Editing a nanobody against a probable redox protein

The target is a C_GCAxxG_C_C family probable redox protein from Fusobacteriaceae: MEKKNLYIKGALNCAETIIDTYNKEHGTKIPVAIGSGMGSGVTCGSLCGAINAGVAIIGFTTGRESHLEENVARSLVNQYMKKCREKYNSEICIDLKNNKITCEEIVDFAYNELNKILKK

The starting nanobody, numbered sequentially along its chain: QVQLQESGGGLVQAGGSLRLSCAASGSISGFKQLGWYRQAPGKQRELVAVIIRSFEYDADSVKGRFTISRDNAKNTVYLQMDSLRPEDTAVYYCNAIRVELRVGQYWGQGTQVTVSS

Backbone model:
Amino acid sequence: MEKKNLYIKGALNCAETIIDTYNKEHGTKIPVAIGSGMGSGVTCGSLCGAINAGVAIIGFTTGRESHLEENVARSLVNQYMKKCREKYNSEICIDLKNNKITCEEIVDFAYNELNKILKK
Amino acid sequence: QVQLQESGGGLVQAGGSLRLSCAASGSISGFKQLGWYRQAPGKQRELVAVIIRSFEYDADSVKGRFTISRDNAKNTVYLQMDSLRPEDTAVYYCNAIRVELRVGQYWGQGTQVTVSS
């Protein structure tokens, strides 16, 4: 998997970076602001913002707007989360930081897995 | 209001192929979900494959064997079924769901697919 160095410290947070990059590469208009509250593990060291942005993008691109529609996004998020957890053993910001896993690495990995899930 | 009509069902040997077509009486370009479901005797209707906007999703039981596609110019949705198995025997139903302006769901009448061993 090729390293892309998508995250730039001091600019957009990890979640915003993933959404912004996805929009630019795929011509989508997912509001980047959705990621603004996801930094620092939803501000409290919980779900990693980079991973969370992938969930949001899967929901935006494949999710439903009516209960009549199939919720395929649930299956896709399950596959995506399994890959993230296999790689890092946790999706939780505090755990990842305690294991010295950098935001740059997480952003690159999460973005690559997101594209694999959505291109199938 | 849109009407959906399936065709292409029939009897086929295991290992064979069929292509189902679902012709719509109007434009399908505005539908968020286009899909195929099936119902075998004594079983509940189950998802086979869907297109959500441009994203194609296949159920695990048919992954790698069935391919959903669409032709907006012909207002038609297709299901290419390869490597057919007796357990694929079912009535296959076309489904379309519109969400813009007003939510609407449409079903075809179904087409029988029978796979002999």
């Amino acid at each position: 998997m090729e390293k892309k160095n998508l995250y730039i410290k001091g600019a957009l947070n990890c979640a915003e970076t993933i959404i912004d990059t996805y929009n630019k590469e795929h011509g989508t208009k997912i509001p980047v602001a959705i990621g603004s509250g996801m930094g620092s593990g939803v501000t409290c060291g919980s779900l990693c913002g980079a991973i969370n942005a992938g969930v949001a993008i899967i929901g935006f691109t494949t999710g439903r707007e009516s209960h009549l529609e199939e919720n395929v996004a649930r299956s896709l998020v399950n596959q995506y989360m399994k890959k993230c957890r296999e790689k890092y053993n946790s999706e939780i910001c505090i755990d990842l930081k305690n294991n010295k896993i950098t935001c740059e690495e997480i952003v690159d990995f999460a973005y690559n897995e997101l594209n694999k899930i959505l291109k199938k | 209001q849109v009407q959906l009509q399936e065709s292409g069902g029939g009897l086929v040997q295991a290992g064979g192929s069929l292509r189902l077509s679902c012709a719509a009486s109007g434009s399908i370009s505005g539908f968020k979900q286009l899909g195929w479901y099936r119902q075998a005797p004594g079983k509940q209707r189950e998802l086979v494959a869907v297109i959500i906007r441009s994203f194609e999703y296949d159920a695990d039981s048919v992954k790698g064997r069935f391919t959903i596609s669409r032709d907006n110019a012909k207002n038609t949705v297709y299901l290419q079924m390869d490597s057919l198995r007796p357990e694929d025997t079912a009535v296959y139903y076309c489904n379309a769901i519109r969400v813009e302006l007003r939510v609407g769901q449409y079903w075809g009448q179904g087409t029988q697919v029978t796979v002999s061993s």

All structures and effects described here are computational predictions of the binding interface, not measurements.

1. The first candidate makes an edit in each of the nanobody's binding loops: K32R in CDR1, D58E in CDR2 and V103P in CDR3. The starting design cannot be placed reliably on the target, so the old residues have no known partners. Predicted binding stays about the same. The placement remains uncertain, and the edits are dropped.

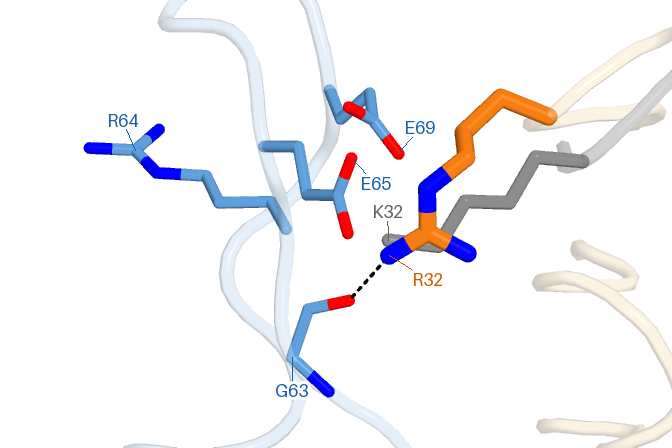
K32R near target G63, E65 and E69, with the old side chain in gray, the new one in orange and the target's residues in blue. The close-ups each come from a single predicted structure, whose polar contacts are dashed; only those that persist from model to model count as bonds in the text.

2. Y57I in CDR2 and V103N in CDR3 again replace residues with no established contacts. The pair is predicted to weaken binding and is set aside. An aromatic ring and a hydrophobic side chain are gone, but without a dependable structure neither loss can be blamed.

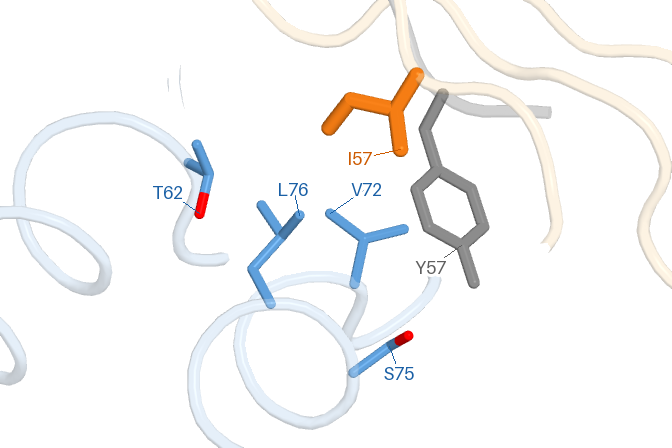
Y57I beside target V72, S75 and L76.

3. Still on the starting design, I52L reshapes a CDR2 side chain and Y57G removes another, both with unknown partners. This is predicted to weaken binding, so the start stays. No contacts can be trusted here either, though losing Y57 is common to both setbacks.

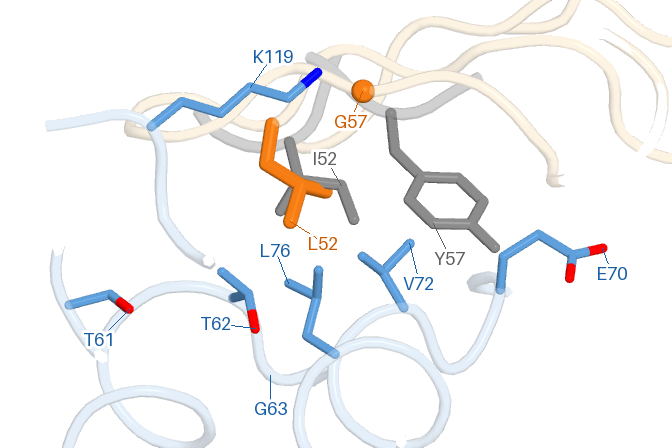
I52L and Y57G with target T62, E70, V72 and L76.

4. K32R is paired with I97V in CDR3, another position whose contacts are unresolved. Predicted binding is essentially unchanged, and neither edit is kept. A definite arrangement does emerge, however. R32 forms a salt bridge with target E69, hydrogen bonds to the G63 backbone and rests against E65, while V97 meets target L68 and E69.

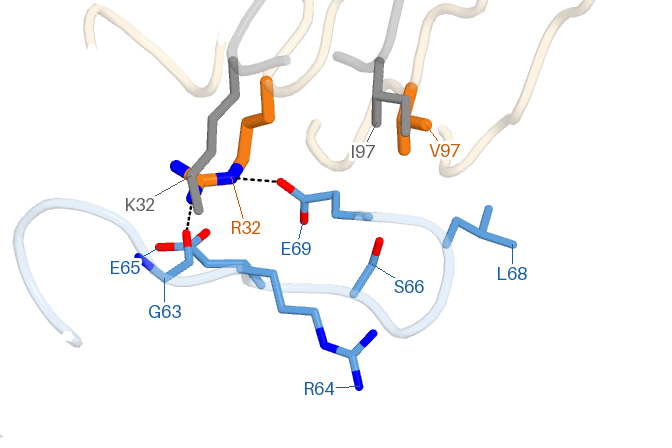
K32R and I97V along target G63, E65, L68 and E69.

5. This candidate combines K32R with R53Q in CDR2 and G104A in CDR3, again on the unplaced starting design. It is predicted to strengthen binding and becomes the best design so far. R32 engages target G63, E65 and E69, and Q53 hydrogen bonds to the target backbone at F60, T61 and G63. A104 makes no lasting contact. A neutral amide plausibly suits this helix end better than a long, charged arginine, although Q53's share is not isolated.

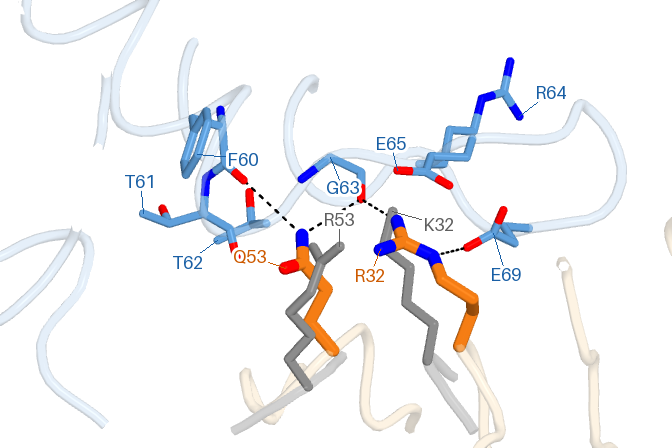
K32R and R53Q near target F60, T61, G63, E65 and E69.

6. I97V and V103P both alter CDR3, where I97 lies against target L68 and E69, and V103 against S66 and L68. Together they are predicted to strengthen binding, and both are carried forward. V97 keeps the same partners, P103 touches only L68, and the nanobody's Q105 slips off L68. The contacts do not explain the gain, though proline may stiffen the loop in a useful shape.

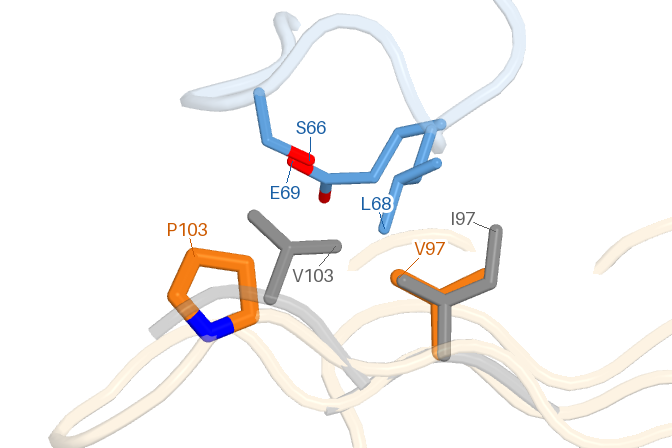
I97V and V103P beside target S66, L68 and E69.

7. In CDR2, S54D replaces a serine that only grazes target K120, and D58E lengthens an aspartate with no regular partner. The pair is predicted to strengthen binding and joins the best design so far. D54 makes no lasting contact, but E58 forms a salt bridge with target K119, probably helped by its extra reach. The nanobody's F55 and the backbone of E56 also engage K119, while Q53 trades its hydrogen bond to target T61 for simple contact.

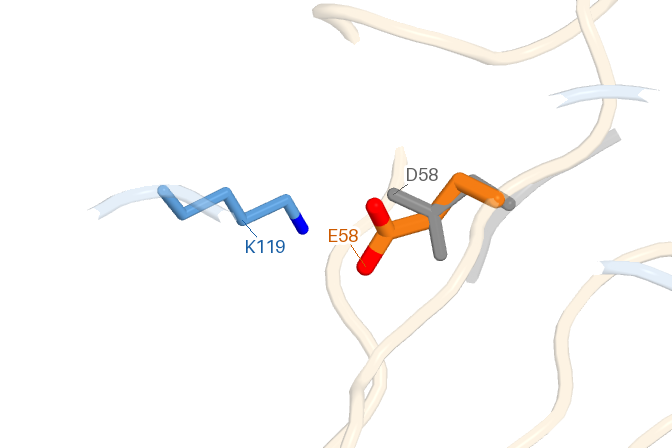
D58E and target K119.

8. V50W and I52Y put large rings into CDR2, where V50 brushes target E70 and V72 and I52 sits firmly against them. P103G replaces the proline, which by now touches target S66 and L68. The candidate is predicted to weaken binding sharply and is discarded. It no longer has a reliable placement, perhaps because the rings crowd the interface or because glycine loosens CDR3.

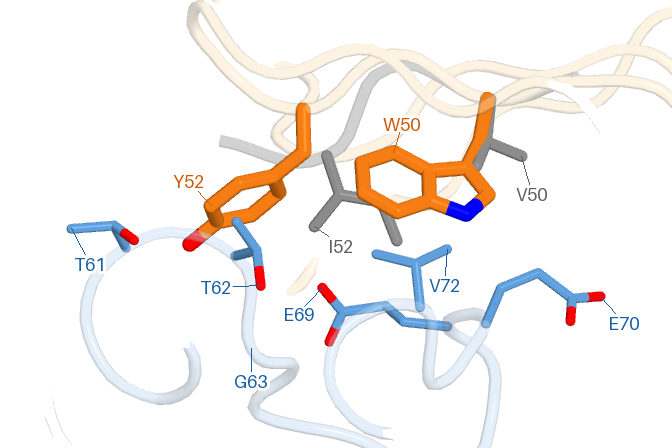
I52Y and V50W near target E70 and V72, with the variant laid onto the earlier design's pose.

9. F55I and E56D edit neighbors in CDR2. F55 nestles among target T62, L76, L118 and K119, and the backbone of E56 hydrogen bonds to K119. These edits are predicted to weaken binding greatly and are not kept. I55 reaches only T61 and T62, D56 hardly meets K119, and the nanobody's I52 and Q53 lose their contacts with E70 and G63, respectively. Isoleucine probably cannot span the hydrophobic patch that the flat ring covers.

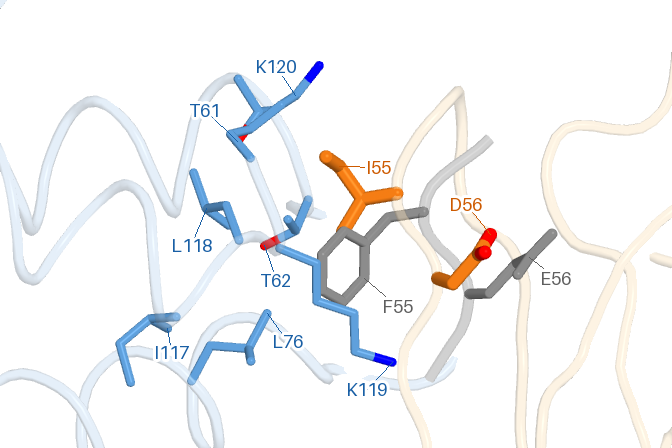
F55I and E56D among target T61, T62, L76, L118 and K119.

10. Q33D changes a CDR1 glutamine that leans on target E69 and hydrogen bonds to the E70 backbone. A104G restores glycine where alanine just brushes target L68. The result is predicted to weaken binding severely, and both edits are dropped. The complex becomes too uncertain to read, but a shorter, negative side chain beside the target's glutamates is a likely liability.

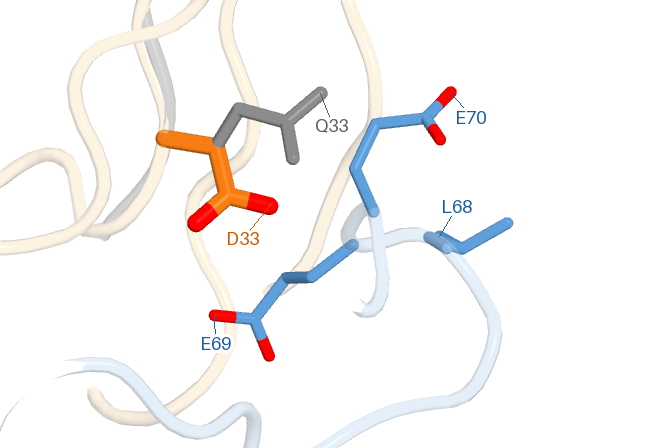
Q33D near target E69 and E70, with the variant laid onto the earlier design's pose.

11. Y57V replaces a tyrosine that lies along target V72, S75 and L76 and hydrogen bonds to S75. P103N removes the proline beside target S66 and L68. This candidate is predicted to weaken binding substantially and is left behind. V57 retains only V72, N103 only L68, and the nanobody's Q53 loses touch with target T61. Valine seems too short to cover this helix face, and it has no hydroxyl for S75.

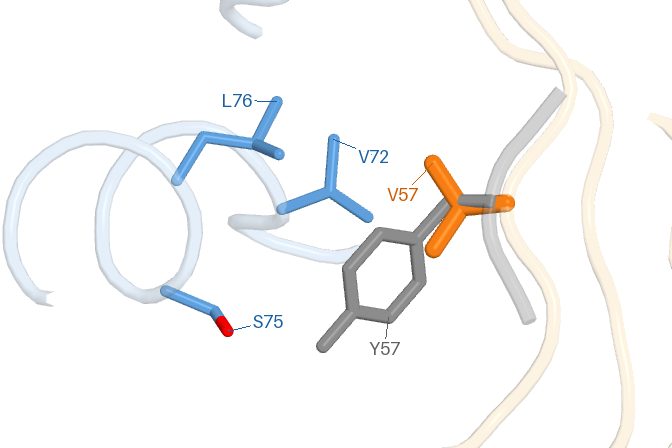
Y57V against target V72, S75 and L76.

12. I52R and Q53R place adjacent arginines in CDR2, and P103V restores the original valine. I52 touches target E70 and V72, Q53 contacts T61 and the backbone of F60 and G63, and P103 meets S66 and L68. The combination is predicted to weaken binding sharply, so it goes no further. No dependable placement survives. Long, charged side chains may not fit this close to the target, even with E70 nearby.

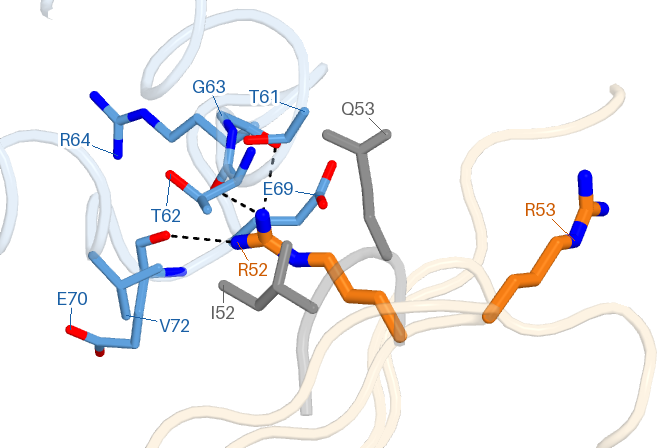
I52R and Q53R near target T61, G63, E70 and V72.

13. Q33S shortens the glutamine beside target E69 and E70, while Y57M replaces the ring on V72, S75 and L76. The pair is predicted to weaken binding greatly and is discarded. The modelled arrangement is again unreliable. Serine is neutral, so reach may matter at position 33 as well as charge, and methionine offers neither tyrosine's flat face nor its hydroxyl. Either edit could be responsible.

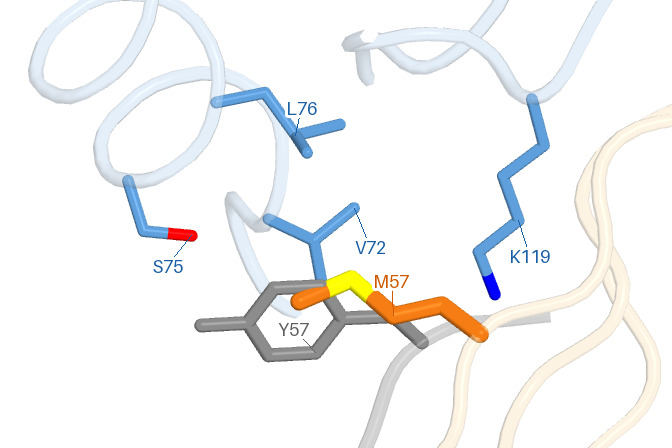
Y57M with target V72, S75 and L76.

14. I52V trims the side chain resting on target E70 and V72, and Q105K changes a CDR3 residue that only skims L68. Though modest, the edits are predicted to weaken binding by a wide margin, and neither stays. V52 touches T62 and V72 instead, and K105 still skims L68. The nanobody's Q53 loses T61, and P103 loses S66 and L68, which suggests a shift across the interface.

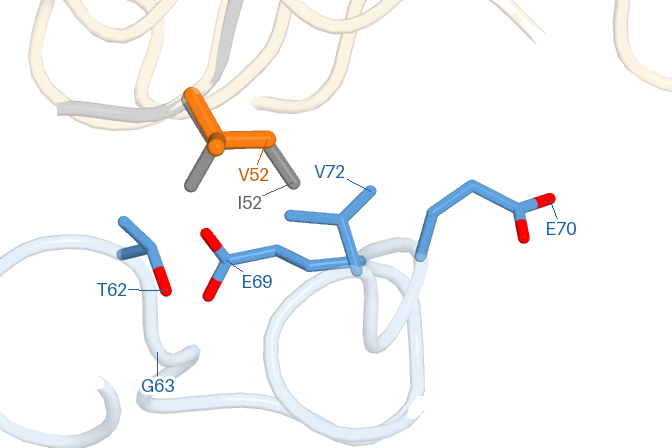
I52V among target T62, E70 and V72.

15. V99G and L101P rework CDR3, where V99 contacts target S66 and E69 and L101 has no consistent partner. They are predicted to strengthen binding, giving a new best design so far. G99 only grazes target E65, P101 makes no lasting contact, and P103 lets go of L68. However, the backbone of the nanobody's E100 gains a hydrogen bond to E65. Glycine and proline may together allow a turn that presents this backbone to the target.

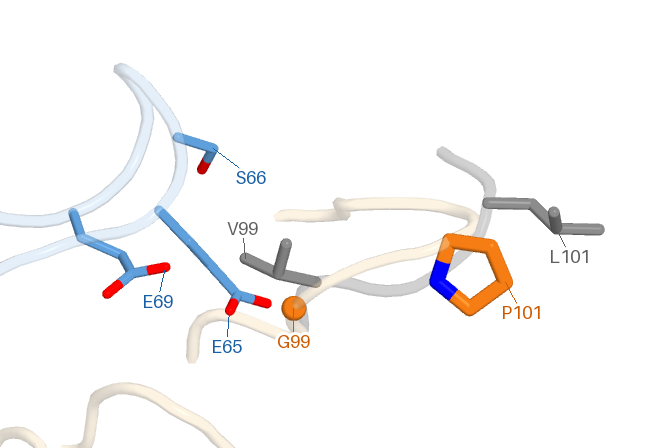
V99G and L101P near target E65, S66 and E69.

16. F55Y adds a hydroxyl to the ring among target T62, L76, L118 and K119, and Q105W enlarges the residue at the edge of L68. The candidate is predicted to weaken binding considerably and is not kept. Y55 holds its partners and hydrogen bonds to the target's I117 backbone, while W105 lies against L68 and hydrogen bonds to its backbone. Meanwhile, the nanobody's E100 loses its bond to E65, and Q33 no longer rests against E70. The new bonds may come at the expense of the overall fit.

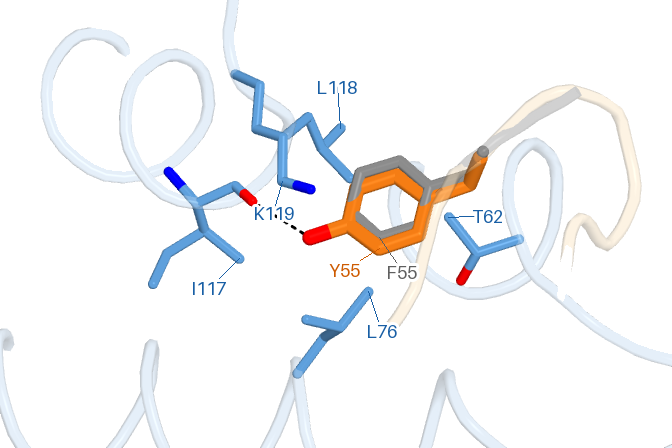
F55Y among target T62, L76, I117, L118 and K119.

17. R32V removes an arginine that now forms salt bridges with target E65 and E69 and hydrogen bonds to the G63 backbone. V50F and G99L add bulk where the nanobody lightly touches target E70 and V72, and E65, respectively. These edits are predicted to weaken binding severely and are dropped. The placement becomes uncertain, plausibly through lost charge pairing, crowding or both.

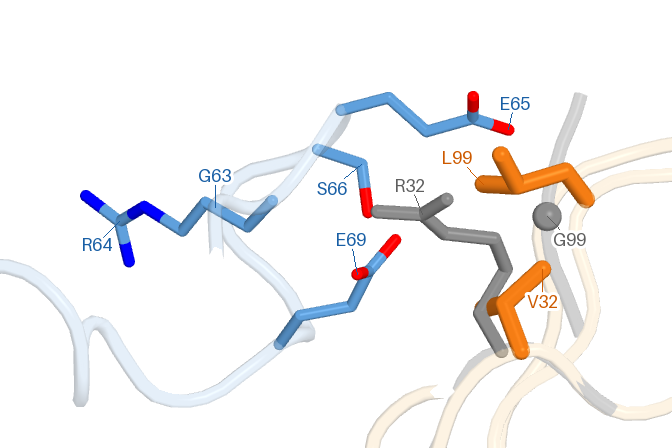
R32V and G99L near target G63, E65 and E69, with the variant laid onto the earlier design's pose.

The best design overall is candidate 15, carrying K32R, R53Q, S54D, D58E, I97V, V99G, L101P, V103P and G104A. It has a confidently modelled interface and is predicted to bind far more strongly than the start: QVQLQESGGGLVQAGGSLRLSCAASGSISGFRQLGWYRQAPGKQRELVAVIIQDFEYEADSVKGRFTISRDNAKNTVYLQMDSLRPEDTAVYYCNAVRGEPRPAQYWGQGTQVTVSS

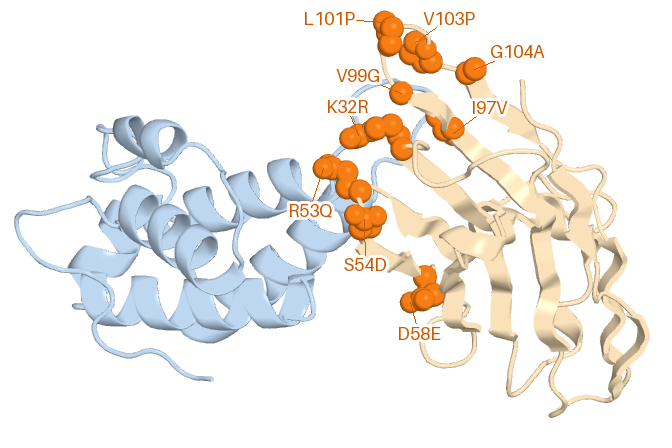
The whole final complex, with the target in pale blue, the nanobody in pale orange and the side chains that differ from the start as orange spheres.

What does this target want from a binder? Along its acidic loop, the predictions favor arginine at nanobody position 32 to pair with target E65 and E69, and a long, neutral glutamine at 33 to reach the E70 backbone. The framework's Y37 and L47 also meet E70. CDR3 fares best with a compact V97 against target L68 and E69, and with glycine at 99 and prolines at 101 and 103 flanking the E100 backbone that bonds to E65.

On and around the target's helices, the predictions favor isoleucine at 52 against V72, glutamine at 53 for the F60 and G63 backbone, and phenylalanine at 55 in the patch around L76 and L118. Position 57 does best as tyrosine, lying along V72, S75 and L76, while glutamate at 58 reaches target K119.

Because every candidate combines edits, these preferences are inferences. The predictions argue against bulky rings at 50, resizing or charging 52, shortening 33, losing the rings at 55 and 57, and adding hydrogen bonds at the cost of existing contacts.